Sequence changes in a minibinder against a Mycetocola methyltransferase

The target is methylated-DNA--[protein]-cysteine S-methyltransferase from Mycetocola.

Target sequence: MLASAAGVVRLTFAEAGGTSGALAHLAAGLRIAPERSRAHVGLALEQLREYIAHQRRRFDLPIDLGPFGLYHREVLGFLPRLRYGHTVSYGEVASATGRPLAMRAVGAACALNPVPIIFPCHRVIHADGSLGGHIAGTWVKHALLTHEGVFDE

Starting binder sequence: SREERIERLVERVVERAREYGDSPERKERAEALLEIYLVDNGDGDISDEEFEALVREIIRFLRQ

Predicted complex (target, then binder):
Amino acid sequence: MLASAAGVVRLTFAEAGGTSGALAHLAAGLRIAPERSRAHVGLALEQLREYIAHQRRRFDLPIDLGPFGLYHREVLGFLPRLRYGHTVSYGEVASATGRPLAMRAVGAACALNPVPIIFPCHRVIHADGSLGGHIAGTWVKHALLTHEGVFDE
Amino acid sequence: SREERIERLVERVVERAREYGDSPERKERAEALLEIYLVDNGDGDISDEEFEALVREIIRFLRQ
Repeated sequence: MLASAAGVVRLTFAEAGGTSGALAHLAAGLRIAPERSRAHVGLALEQLREYIAHQRRRFDLPIDLGPFGLYHREVLGFLPRLRYGHTVSYGEVASATGRPLAMRAVGAACALNPVPIIFPCHRVIHADGSLGGHIAGTWVKHALLTHEGVFDE
Repeated sequence: SREERIERLVERVVERAREYGDSPERKERAEALLEIYLVDNGDGDISDEEFEALVREIIRFLRQ
């Protein structure tokens, strides 16, 4: 249903801010590449600003995953079920998506997430607590988790 | 073995994607796409048509 051509297609980060932890700098660098409608860009930017301001924890946006394979889409579509301020392991996502041996593919799908933050791949970490990678870099992942209260001050 | 077949497929895809004219740091993304592809399609033999379609998708993804 939500894979229509009228959805958000891609969210990217401009090359901004080095290791600074300021999430506002990251948000200023966000870009949305609309497939067919500028109305979805405006809605997405509004919700992202609300998330940055701690006024939103969940996104309500149509997302167009058009070209992705079946398991890729299944992993990405599962990510919104992950709770704000909590983490899960790659293995837990693999099990929850019915492919308990596909931990590497879960990591791959997260690394190729077209709409980070909106699909919260930053909430997926290694079982030992180390962060792993993120499409926008590890410090972005750390900043997002800190924003959500996973890490203190 | 299964792992040997997968590694050979990875090598073919990466070499083909590189020759399509792009940067070596994109090898990691191509490997990621292949990892996901194998969940959907298994690690058995791949037809020439399936291989070409996979290469096109990887190249399309890498050019973003």

All structures and effects on binding described here are predicted by computation, and none has been measured.

The first variant combines R29Y, D40N and Q64M and is predicted to bind far worse than the starting design, which remains the template. In the template, binder R29 rests against target L112, Q64 only grazes the target, and D40 hydrogen bonds to the backbone of target L70 and Y71. The variant cannot be placed reliably on the target. A carboxylate suits backbone amides at the start of a helix, so D40N is a plausible cause, though it is not tested alone.

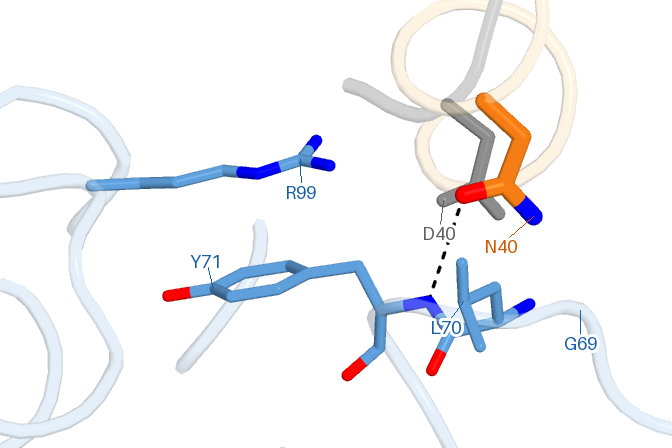
The D40N change, with the old side chain in gray, the new one in orange, and target G69, L70, Y71 and R99 in blue. The close-ups each come from a single predicted structure, whose polar contacts are dashed; the discussion ignores those that don't recur across predictions.

R29Y, I36L and V39E together give a large predicted gain, and this variant becomes the template. Binder Y29 still meets target L112, while L36 keeps the isoleucine's contacts with target H72, A105, A108 and A109 but leaves Y71. Like the valine before it, E39 touches target Y71 and R99, but it also reaches A102 and A105 and adds a salt bridge and a backbone hydrogen bond with R99. Elsewhere, binder E35 gains contact with target A105 and A108, binder D48 pairs with target R104, and binder F61 leaves target F68. The new charge pairs probably contribute, but no single change can be credited.

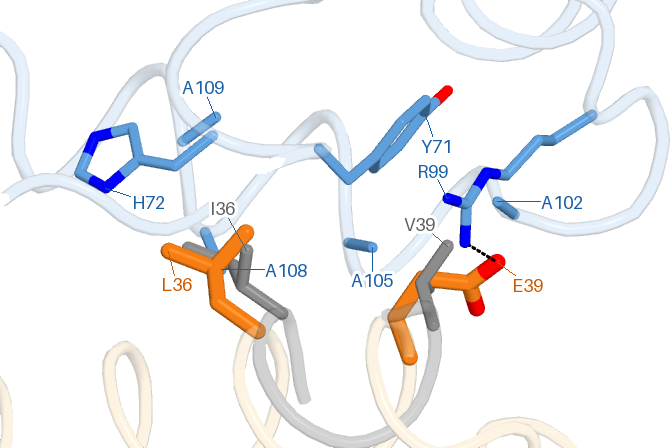
I36L and V39E beside target Y71, H72, R99, A105 and A108.

A variant with E39F, I46W and D48Q is predicted to bind much worse. It has no dependable bound structure. The changes remove the acids that pair with target R99 and R104 and put a bulky ring where binder I46 only skims R104, so lost charge pairing and crowding are both possible causes.

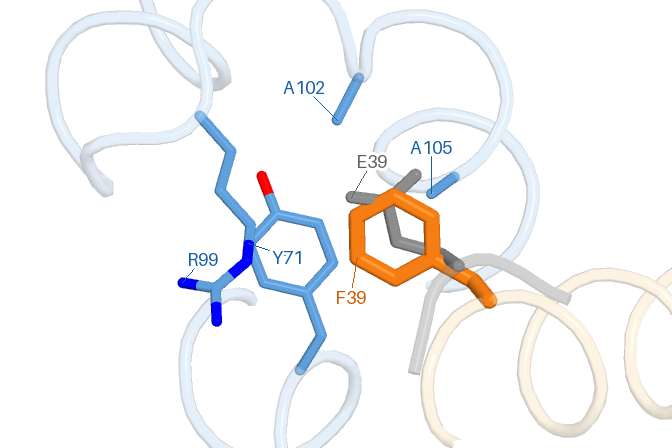
E39F among target Y71, R99, A102 and A105.

L33M, E35P and G44S bring a large predicted loss. Binder M33 hardly reaches target L112, P35 gives up the glutamate's salt bridge to target R104 and its contact with A105, and S44 loses a faint contact with R104. Binder A32 also parts from target A108, although F51 gains contact with target R104. Proline lacks a backbone amide hydrogen and may distort the binder's second helix, which carries most of the interface.

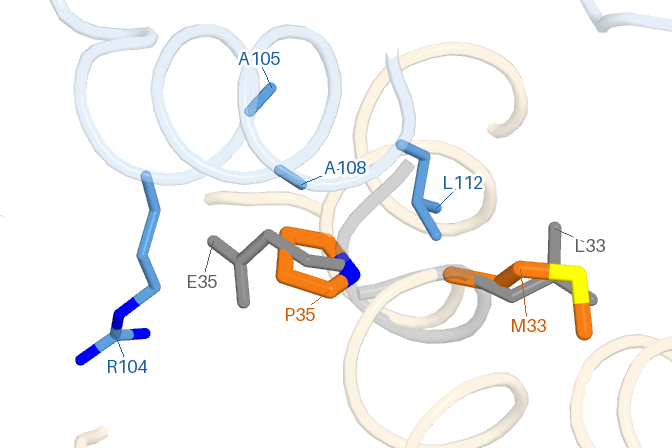
E35P and L33M with target R104, A105, A108 and L112.

With A32E, E35Q and E39N, the design is predicted to bind far worse. Its placement becomes uncertain. Binder A32 normally sits against target A108 and L112, a nonpolar patch likely to disfavor glutamate, and the neutral amides at binder positions 35 and 39 cannot form the former salt bridges.

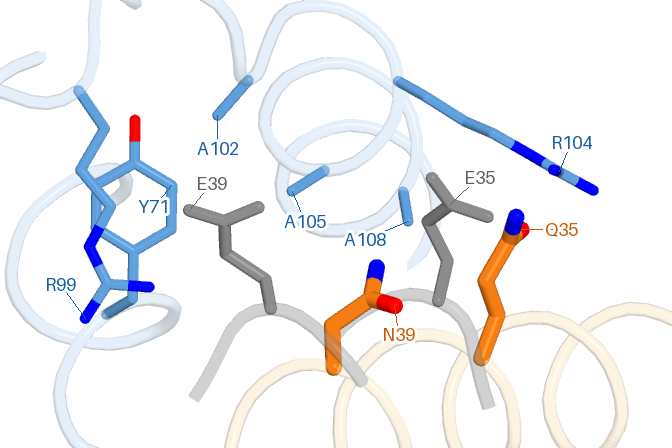
E39N and E35Q near target Y71, R99, R104 and A105.

The pair E35D and D40E gives a predicted loss. Binder D35 keeps the salt bridge to target R104 but no longer covers A105 and A108. Binder E40 retains the backbone hydrogen bonds, adds one to target H72, and shifts its packing from L70 to G69 and Y71. Both charges are preserved, which suggests that side-chain fit matters at one or both positions.

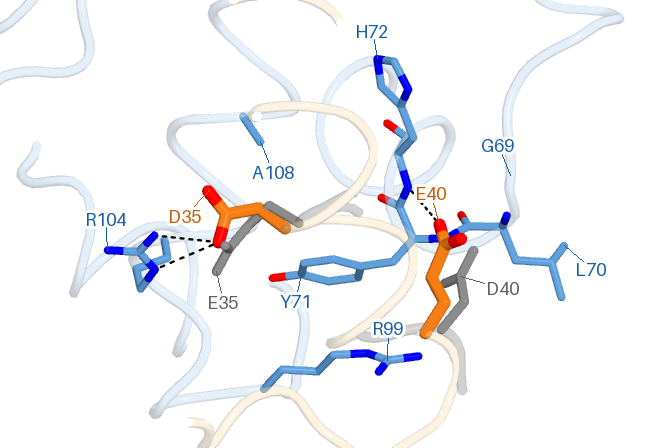
D40E and E35D with target G69 through H72, R104 and A108.

Combining E35Q, L36S and D40Q produces a large predicted loss. No trustworthy complex emerges. Serine is probably too small and polar to replace binder L36 against target H72 and the neighboring alanines, and the glutamines remove the charges facing target R104 and the L70 and Y71 backbone.

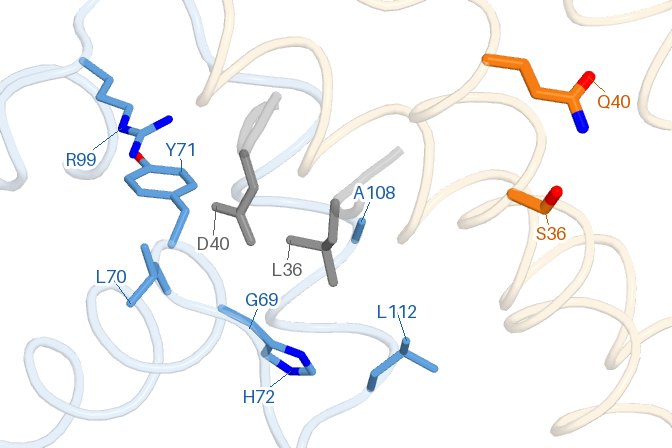
D40Q and L36S, with the variant laid onto the template's pose, near target L70, Y71, H72 and A108.

The Y29D and D40Q variant is predicted to bind far worse. The binder adopts a different pose, in which D29 lacks the tyrosine's contact with target L112. Binder Q40 leaves target L70 and Y71 to lie against Y90 and G133, hydrogen bonding to the G133 backbone. The move suggests that these side chains suit the original site poorly.

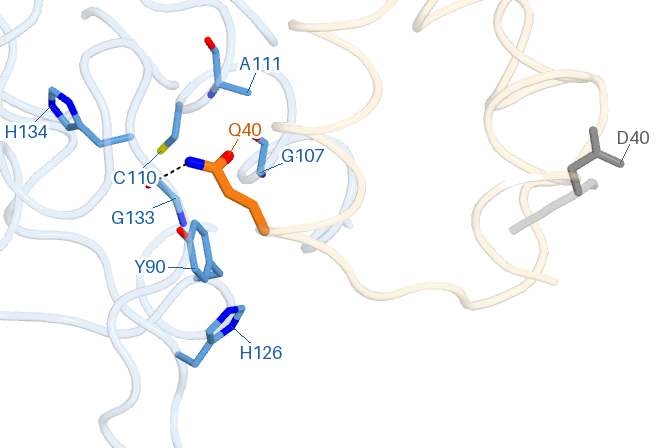
D40Q, with the old binder laid onto the new pose, near target Y90, G133 and H134.

A large predicted loss follows from A32P, L33Y and I46L. Binder positions 32 and 33 keep their partners, but L46 loses a marginal contact with target R104, D48 loses its salt bridge there, and E39 leaves target A102. New contacts from binder R16 and Y20 to target P67, F68 and R10 do not compensate. Strain from a proline within the second helix is one possible explanation.

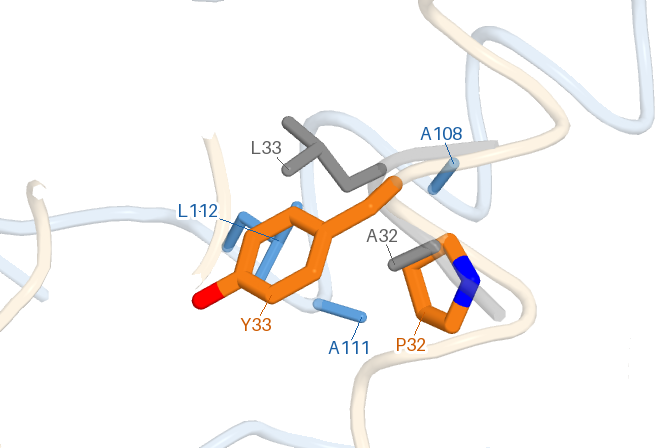
A32P and L33Y facing target A108, A111 and L112.

The variant carrying E35T and D48E is predicted to bind better and becomes the template. Binder T35 covers target R104, A105 and A108 as the glutamate does, without the salt bridge, while E48 has no persistent contact in place of the aspartate's pairing with R104. The contacts do not explain the gain, but they suggest that these salt bridges are dispensable.

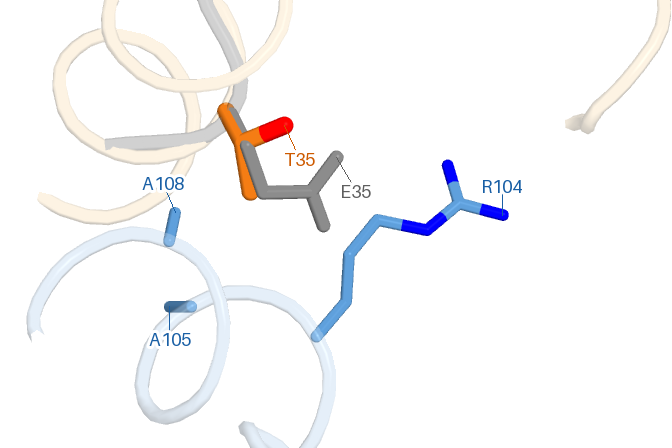
E35T against target R104, A105 and A108.

D43F, I46V and F51L yield a predicted gain, and all three pass into the template. Binder L51 settles against target R104, which the phenylalanine only brushes, and binder V46 and G44 form new backbone hydrogen bonds with the same arginine. Position 43 makes no lasting contact before or after. The binder's loop and third helix appear to fit better around R104, though the individual changes are not separated.

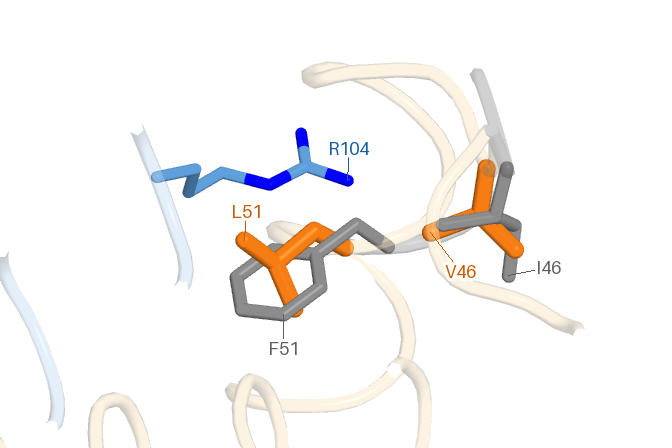
F51L and I46V around target R104.

Introducing A32R, L33H and V46P leads to a large predicted loss. The bound arrangement is unresolved. Polar side chains replace those that meet target A108 and L112, probably a poor match, and proline may disturb the loop's backbone hydrogen bonding with target R104.

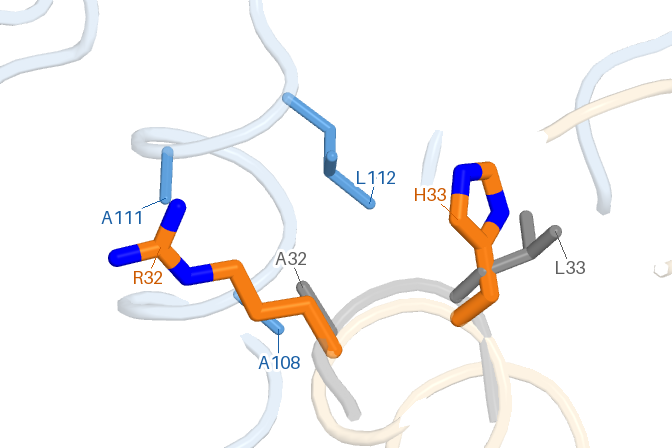
A32R and L33H beside target A108, A111 and L112.

With R16W and V46T, the design is predicted to bind much worse. Binder position 16 has no stable target contact in either form, and T46 keeps the valine's backbone hydrogen bond with target R104. The contacts leave this loss unexplained.

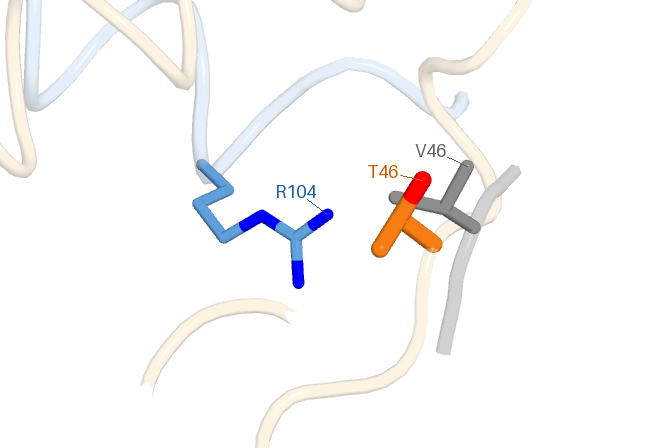
V46T next to target R104.

A32L with D40S gives a large predicted loss. No reliable binding mode is found. In this template, binder D40 forms a salt bridge with target R99 as well as its backbone hydrogen bonds, a dual role that neutral serine cannot fill. Leucine may also be too large for the alanine's place against target A108 and L112.

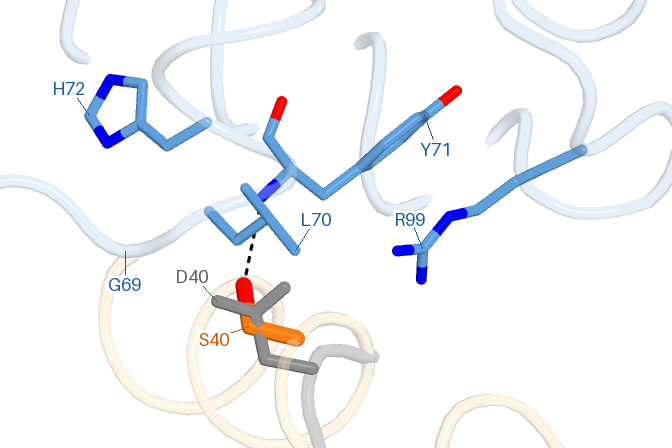
D40S near target G69 through H72 and R99.

The L36D, V46A and E48Q variant is predicted to bind far worse. Its position on the target is undefined. Aspartate puts a charge where binder L36 meets target H72, A105, A108 and A109, and burying it there is probably costly. E48Q removes a salt bridge that this template makes with target R104, and V46A may loosen the loop beside that arginine.

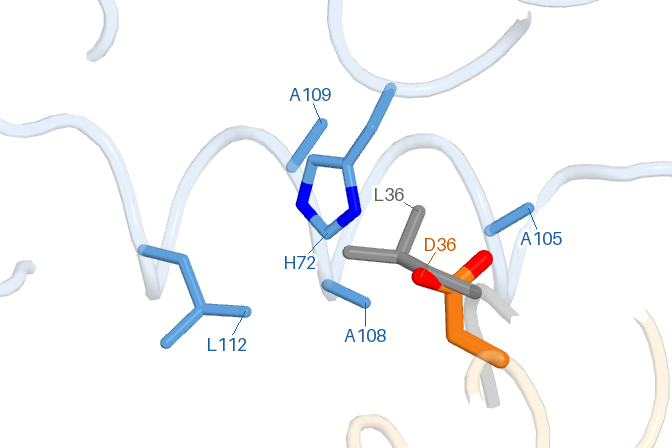
L36D among target H72, A105, A108, A109 and L112.

For L33Y, E39H and F61R, the result is a large predicted loss. Binder Y33 still touches target L112, and position 61 has no persistent contact either way. Binder H39 stays against target Y71, R99 and A105 and adds A102, but loses the salt bridge and backbone hydrogen bond with R99. This suggests that packing cannot replace those polar interactions, although the other changes may contribute.

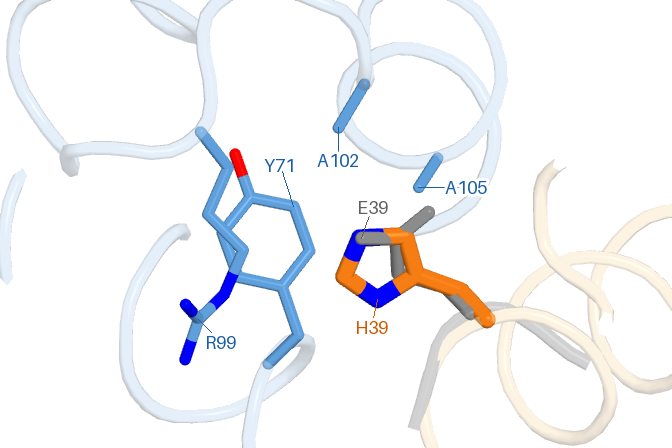
E39H with target Y71, R99, A102 and A105.

A variant bearing L36Q, E39R and D45N is predicted to bind much worse. It yields no convincing complex. Glutamine brings a polar group to the target's alanine patch, and binder R39 would be expected to repel target R99, the glutamate's partner. Binder D45 only grazes target R104, so its replacement may matter less.

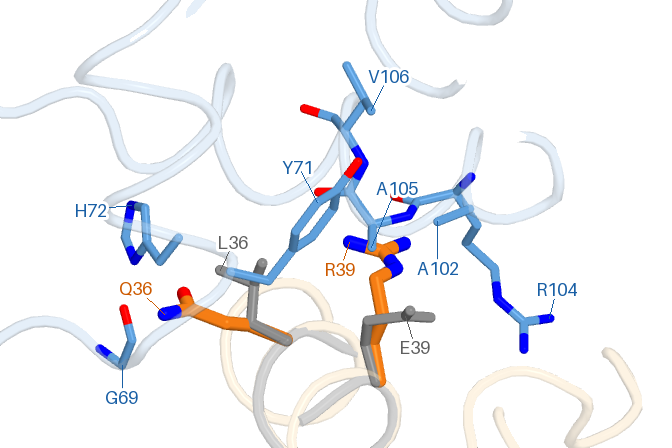
L36Q and E39R, with the variant laid onto the template's pose, near target Y71, H72, A102 and A105.

The best design overall carries R29Y, E35T, I36L, V39E, D43F, I46V, D48E and F51L. It is predicted to bind far better than the starting design, and its interface is modelled with confidence.

Final binder sequence: SREERIERLVERVVERAREYGDSPERKEYAEALLTLYLEDNGFGDVSEEELEALVREIIRFLRQ

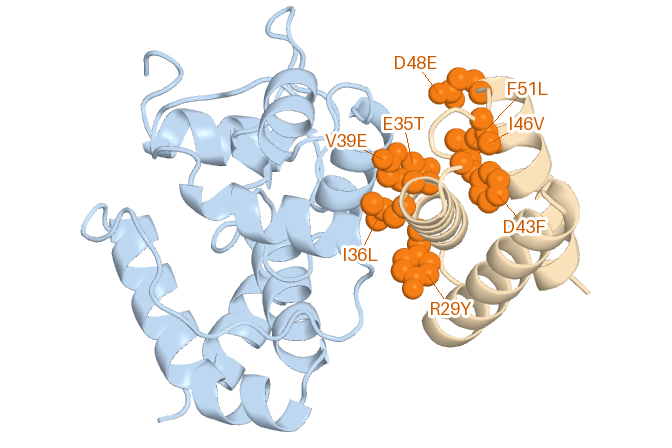
The whole final complex, with the target in pale blue, the binder in pale orange, and side chains that differ from the start as orange spheres.

The predictions favor a binder helix that lays a largely nonpolar face on target A105, A108, A109 and L112, with a small residue at binder position 32, threonine at 35, leucines at 33 and 36, and Y29 alongside. They also favor two acids on that helix: glutamate at 39 to pair with target R99, and aspartate at 40 to meet the backbone of target L70 and Y71. Target R104 is best accommodated by backbone hydrogen bonds with binder G44 and V46, packing from L51 and a salt bridge from E48. The features to avoid, inferred from changes made in combination, are proline in the interface helix, large or charged residues at binder position 32, polar residues at 36, and removal of the negative charge at 39 or 40.